A binder for this site on Stard4, a mouse sterol transfer protein, faces two kinds of chemistry at once. The target offers hydrophobic side chains such as I3, F85, V91 and V129, but the same surface carries the acids E83, E130 and E133 and the bases K6 and R171. Covering greasy surface releases water favorably, while burying a charge without a partner is costly.

The target sequence: ASISTKLQNTLIQYHSIKEDEWRVAKKVKDVTVWRKPSEEFNGYLYKAQGVMDDVVNNVIDHIRPGPWRLDWDRLMTSLDVLEHFEENCCVMRYTTAGQLLNIISPREFVDFSYTVGYEEGLLSCGVSVEWSETRPEFVRGYNHPCGWFCVPLKDSPSQSLLTGYIQTDLRGMIPQSAVDTAMASTLANFYSDLRKGLR

The starting nanobody: QVQLVESGGGLVQAGGSLRLSCAASGFRFSSYAMGWYRQAPGKQRELVAAITSSGSTTYGDFVKGRFTISRGNAKNTVYLQMNSLSVEDTAVYYCARTFTFKWGSTYEVYFDYWGQGTQVTVSS

A model of the two together, with the target as the first chain:
């Protein structure tokens, strides 16, 4: 089986985790962030959910690797597509800004990205690639299997429900409380920043 | 454009040795994992060996310590030293560029480019 299939199946498994296994980490307006211990590393798997005022294809086109991501995502500071396999999959390298007054210094990730259909919507998922080349201005992080499900909202076809699963090893010497704060805040800000970018 | 060119194949008697080389160009070689796989007539391609950019190695079960993969990043070259060859090792050997993913305590390997291959024939 391909890595794409394994990644997709893993995200579908996360999407099936029952509600009582999750603990609420943050709520901001209509966005809820939950977490549970990760099975992939010593850290947490985060879930976020909220409604987007746009159709599935446009929402996912703004999330997946592409020309729109840097226009709206204030955390992401650069994005390079290193390999383009097919229309729906690539390897990309991206960087993030420092957070919490640089307690979390700028990070770099090298990820495989795969987008595929899911029910009446889309799943855009990814996982980091082992990549030895580093740059001194960044700490190399690692995204364990992660992704965004986006499906039409049943009673409002111009809207969609966006659900994300994120488990990021930021690496370095960061206090756990700072990691927890940054992850929850980043997910909440993701929704508000994306909403602005869609308008 | 990625190019992988294998060399070093040929005819060898059972018990003998060969060293395969793969010259890589068109990409930043030192950042990628590399591998060797083989295909005998009528069989599926199978992993022989893989080596990460940091030098960690993995071998197919049939290798049983007989083969060694290595890389020379300064020369953009990956090597396969094959010892104690048997007739069952007869195949076309392909160099491949790979990506490796950590999945809990295990690793997954993905091949995205491979060369034209070099024939290894082991006679009894």
């Amino acid at each position: 089986a391909s890595i794409s299939t394994k990644l997709q199946n893993t995200l579908i498994q996360y999407h099936s985790i029952k509600e009582d296994e999750w603990r609420v980490a943050k709520k901001v307006k209509d966005v809820t962030v939950w977490r549970k211990p990760s099975e992939e590393f010593n850290g947490y798997l985060y879930k976020a959910q909220g409604v987007m005022d746009d159709v599935v294809n446009n929402v996912i086109d703004h999330i997946r690797p592409g020309p729109w991501r840097l226009d709206w995502d204030r955390l992401m500071t650069s994005l390079d597509v290193l390999e383009h396999f097919e229309e729906n999959c690539c390897v990309m390298r991206y960087t993030t800004a420092g957070q919490l007054l640089n307690i979390i210094s700028p990070r770099e990730f090298v990820d495989f990205s795969y987008t595929v259909g899911y029910e009446e919507g889309l799943l855009s998922c990814g996982v980091s690639v082992e990549w030895s080349e580093t740059r001194p201005e960044f700490v190399r992080g690692y995204n364990h299997p992660c992704g965004w499900f986006c499906v039409p909202l049943k009673d409002s076809p111009s809207q969609s429900l966006l659900t994300g699963y994120i488990q990021t090893d930021l690496r370095g010497m960061i206090p756990q409380s700072a990691v927890d704060t940054a992850m929850a805040s980043t997910l909440a800000n993701f929704y508000s920043d994306l909403r602005k970018g869609l308008r | 454009q990625v190019q992988l060119v294998e060399s070093g194949g040929g005819l060898v008697q059972a018990g003998g040795s060969l060293r395969l080389s793969c010259a890589a160009s068109g990409f930043r070689f030192s950042s990628y994992a590399m591998g060797w796989y083989r295909q005998a007539p009528g069989k599926q391609r199978e992993l022989v060996a893989a080596i990460t950019s940091s030098g960690s190695t993995t071998y197919g079960d049939f290798v049983k310590g007989r083969f060694t993969i290595s890389r020379g990043n300064a020369k953009n070259t990956v090597y396969l030293q094959m010892n104690s060859l048997s007739v069952e090792d007869t195949a076309v050997y392909y160099c491949a560029r790979t990506f490796t993913f950590k999945w809990g305590s295990t690793y997954e390997v993905y091949f995205d480019y491979w060369g034209q291959g070099t024939q290894v024939t082991v006679s009894s």

Residues are numbered sequentially along each chain, not by an antibody scheme. All structures and binding changes here come from computational prediction, not laboratory measurement. Each step modifies the best design so far, called the parent.

## Step 1: S31Y/K102M

The pair S31Y/K102M is predicted to be harmless, with no gain, so the parent stays. In CDR1, Y31 lies against the target's W131 and E133 but gives up serine's hydrogen bond to E133, and binder R28 loses its salt bridge to that acid. In CDR3, M102 keeps lysine's contacts with target Y142, including a backbone hydrogen bond.

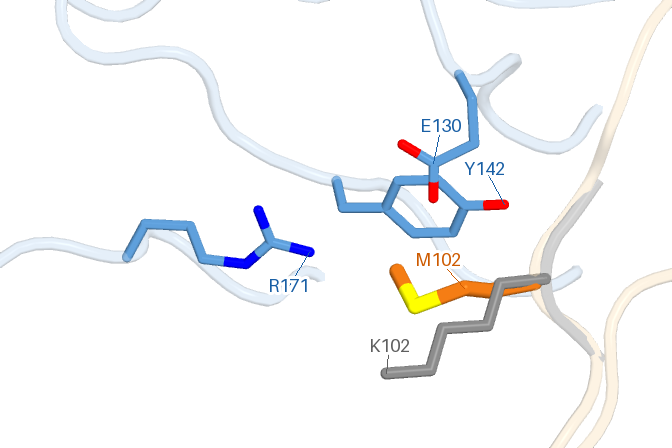
K102M near target E130, Y142 and R171, with the old side chain gray, the new one orange and target residues blue. Here and below, any dashes link polar atoms that lie close in one sampled model; only those that persist from model to model count as bonds in the text.

## Step 2: T98G/Y110W

Together, T98G/Y110W are predicted to be very helpful, and both carry forward. The larger W110 keeps tyrosine's contact with target I3 and also reaches F85. Position 98 has no lasting target contact before or after, though glycine might let CDR3 settle differently. This step cannot separate the two effects.

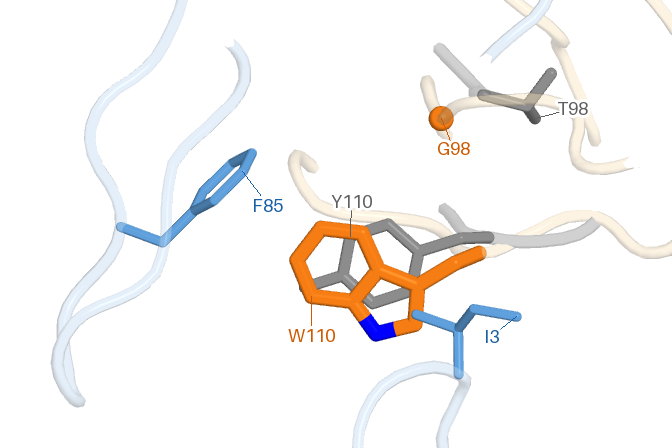
Y110W and T98G with target I3 and F85.

## Step 3: F99Y

Adding a hydroxyl through F99Y is predicted to be harmless, and it is not kept. The ring still rests on target F85, V91, V129 and W131, but leaves E83, which also loses its hydrogen bond to binder Y32. The patch appears to accept either ring.

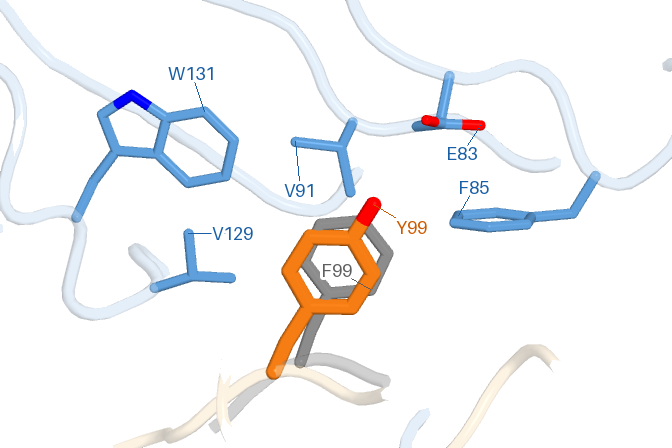
F99Y among target E83, F85, V91, V129 and W131.

## Step 4: S31N

S31N is predicted to be helpful and joins the parent. Serine touches target W131 and hydrogen bonds to S132. Asparagine preserves both and adds bonds to the E133 side chain and the backbones of S132 and E133. Its amide can both donate and accept hydrogen bonds, which likely suits this polar loop.

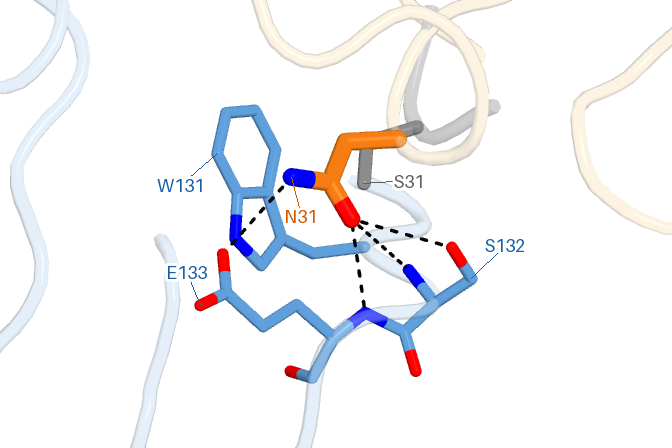
S31N beside target W131, S132 and E133.

## Step 5: S105N/W110Y

S105N/W110Y is predicted to be harmless, leaving the parent unchanged. Neither residue at 105 holds on to the target, and Y110 covers target S2 and I3 as tryptophan does. Tryptophan thus looks dispensable, hinting that G98 matters in step 2.

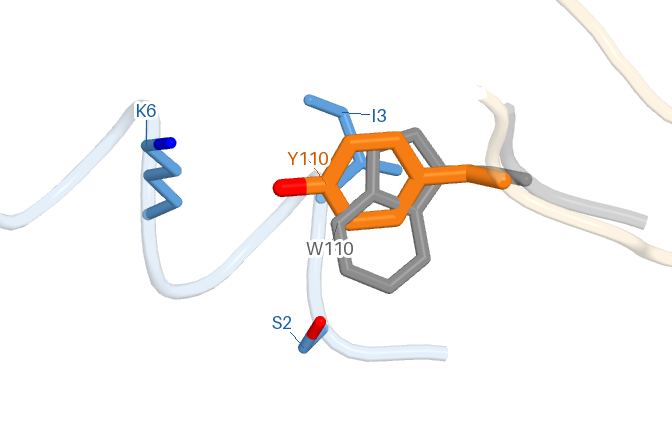
W110Y near target S2, I3 and K6.

## Step 6: K102E/W110Y

The combination K102E/W110Y is predicted to be slightly helpful and becomes the parent. E102 retains the contacts with target Y142, adds packing against H144 and forms a salt bridge with R171, which lysine cannot do. Position 110 keeps the same partners, making glutamate the likelier contributor, though it is not tested alone.

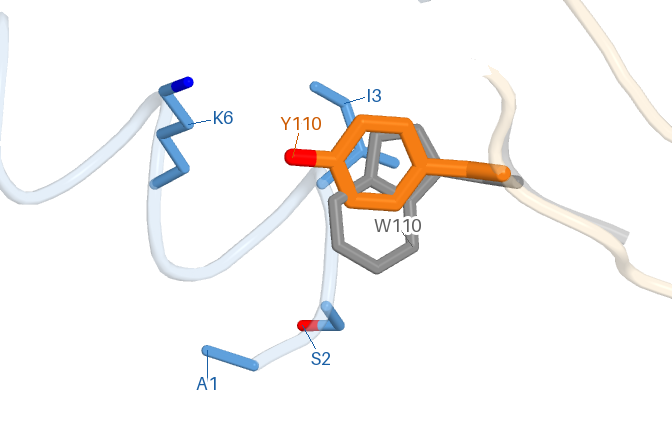
W110Y with target A1, S2, I3 and K6.

## Step 7: S53N/E102R

S53N/E102R is predicted to be harmless and is set aside. R102 sits near the like charge of target R171, but forms a salt bridge with D169 and a hydrogen bond with H144, so either charge can find a partner here. In CDR2, N53 shifts its hydrogen bonding from target E130 to S132.

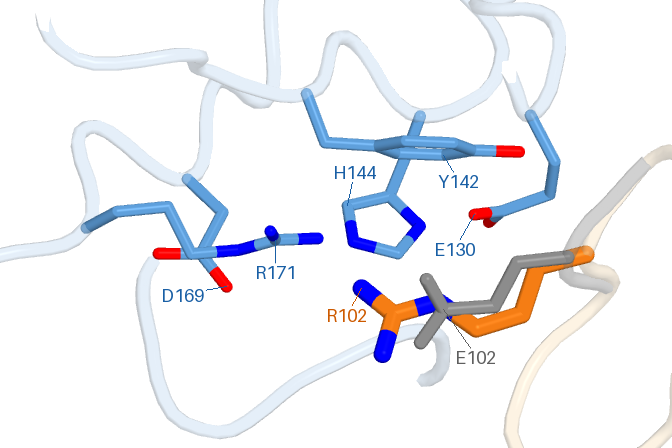
E102R among target E130, Y142, H144, D169 and R171.

## Step 8: F99W/E102K

Making F99W/E102K is predicted to be harmful, and the parent stands. W99 adds target E83 and W131 to its contacts, while K102 loses H144 and R171. Binder Y32 and D112 also stop packing against target E83 and F85, respectively. The bulky indole may crowd its neighbors, but either replacement could contribute.

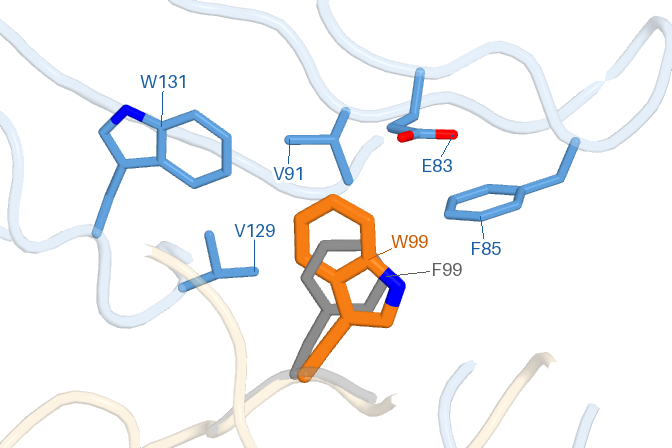
F99W against target E83, F85, V91, V129 and W131.

## Step 9: E102Y/G104K/S105G

The triple replacement E102Y/G104K/S105G is predicted to be harmful and is dropped. Y102 stays against target Y142 and H144 without the R171 salt bridge. K104 keeps the backbone bond to target E40 and pairs with E39, while position 105 remains unengaged. Moving a glycine might strain the loop, though the cause is not isolated.

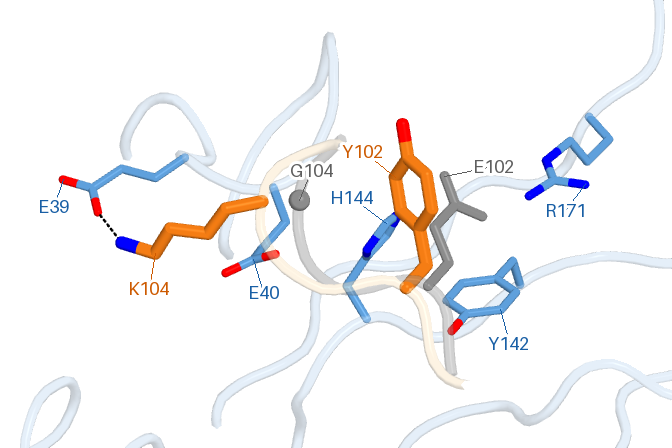
E102Y and G104K with target E39, E40, Y142, H144 and R171.

## Step 10: S53N

On its own, S53N is predicted to be slightly helpful, and it carries forward. N53 trades serine's hydrogen bonds to target E130 for a bond to S132. Binder S54 and T100 also lose bonds to E130, and binder N31 loses its bond to the S132 side chain. These contacts do not readily explain the gain.

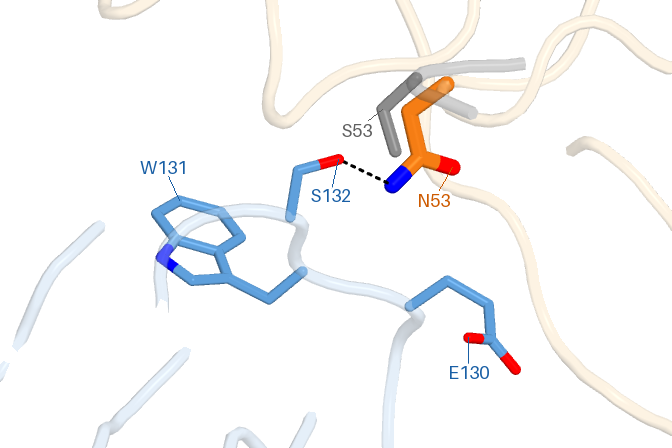
S53N beside target E130, W131 and S132.

## Step 11: E102Y/S105N

E102Y/S105N is predicted to be harmful, so neither replacement stays. Y102 leans on and hydrogen bonds to target E130, leaving H144 and R171. N105 finds no steady partner, and binder N53 loses its bond to target S132. The new contacts apparently fail to compensate.

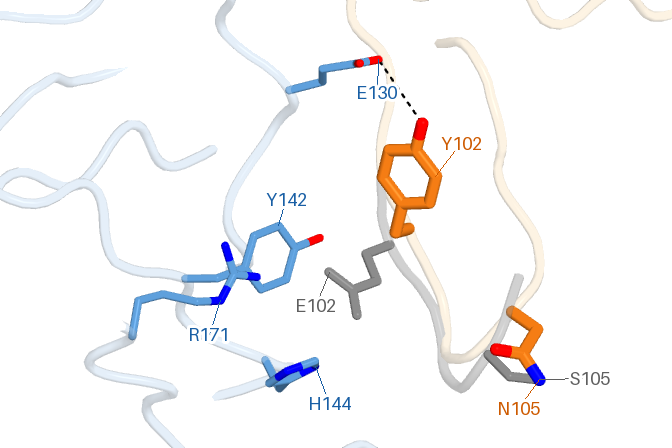
E102Y and S105N with target E130, Y142, H144 and R171.

## Step 12: R28Y/S30R/E102K

Taken together, R28Y/S30R/E102K are predicted to be harmless, and the parent remains. Y28 exchanges a salt bridge with target E133 for packing, and R30 preserves the backbone bond to target S132. K102 retains only its backbone bond to target Y142. Neither lost salt bridge seems essential, although opposing effects could cancel.

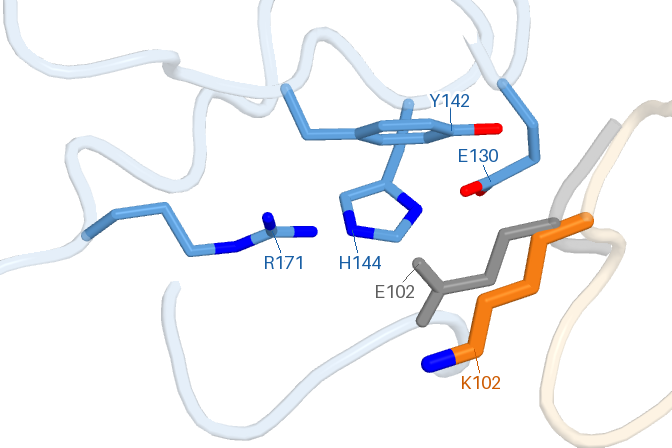
E102K near target E130, Y142, H144 and R171.

## Step 13: E102Q

Removing a charge with E102Q is predicted to be harmless, and the parent keeps glutamate. Q102 holds on to target Y142 but loses H144 and R171. It also ends the like-charge encounter with target E130, which may offset the missing salt bridge.

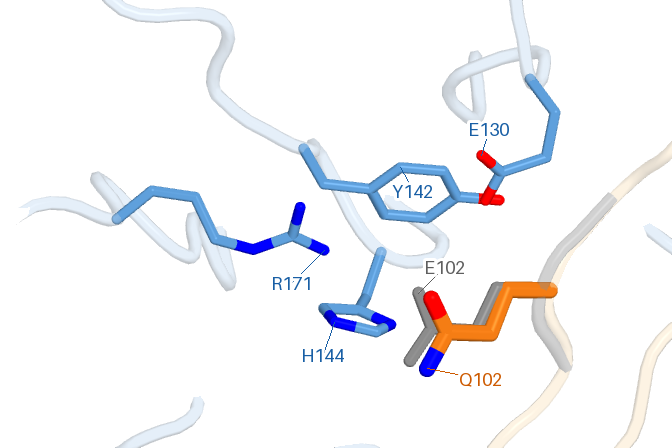
E102Q near target E130, Y142, H144 and R171.

## Step 14: E102Y

Alone, E102Y is predicted to be slightly harmful and is not adopted. Tyrosine rests against target E130 and Y142, giving up H144 and R171. Glutamine loses those partners without penalty, so the ring's bulk or rigidity is a likelier problem. Elsewhere, binder Y32 stops packing against target E83.

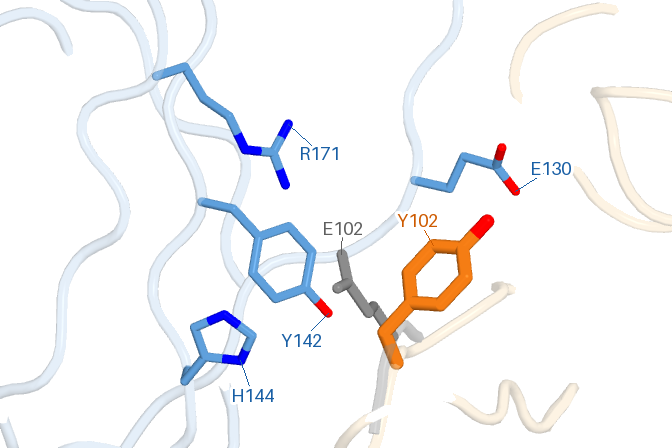
E102Y among target E130, Y142, H144 and R171.

## Step 15: S30R/E102Y

S30R/E102Y is predicted to be harmful, and the parent holds. R30 keeps its backbone bond to target S132 and adds contact with E133. Y102 again engages target E130 instead of H144 and R171, while binder W103 loses touch with target L7 and V127. Those W103 losses also occur harmlessly in step 13, so they are unlikely to be the whole explanation.

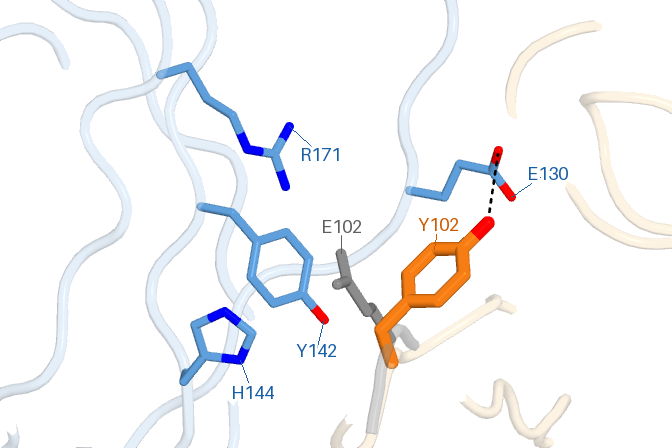
E102Y beside target E130, Y142, H144 and R171.

## What this target wants

The best design comes from step 10. It carries S31N/S53N/T98G/K102E, with position 110 back to tyrosine, and its predicted interface is confident and far better than the starting one.

Its sequence: QVQLVESGGGLVQAGGSLRLSCAASGFRFSNYAMGWYRQAPGKQRELVAAITNSGSTTYGDFVKGRFTISRGNAKNTVYLQMNSLSVEDTAVYYCARGFTFEWGSTYEVYFDYWGQGTQVTVSS

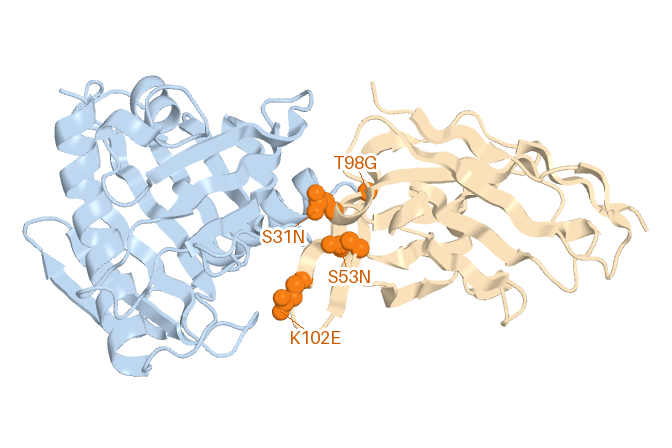
The final complex, with the target pale blue, the binder pale orange and side chains that differ from the start as orange spheres.

The predictions favor an aromatic CDR3 over the hydrophobic surface. Binder F99 covers target F85, V91 and V129, while binder F101 and W103, never varied here, share target I3 and V127. Position 99 accepts phenylalanine or tyrosine, and 110 tyrosine or tryptophan. Glycine at 98 accompanies the largest predicted gain, perhaps through loop shape.

Around that core, binder R97 and E108 pair with target E83 and K6, and the backbone at binder positions 100, 102 and 104 bonds to target E130, Y142 and E40. The predictions favor asparagine at 31 and 53, facing the target's S132 loop, and glutamate or glutamine at 102. They disfavor tyrosine at 102 and, less certainly, tryptophan at 99 and lysine at 104, each tried only alongside other replacements.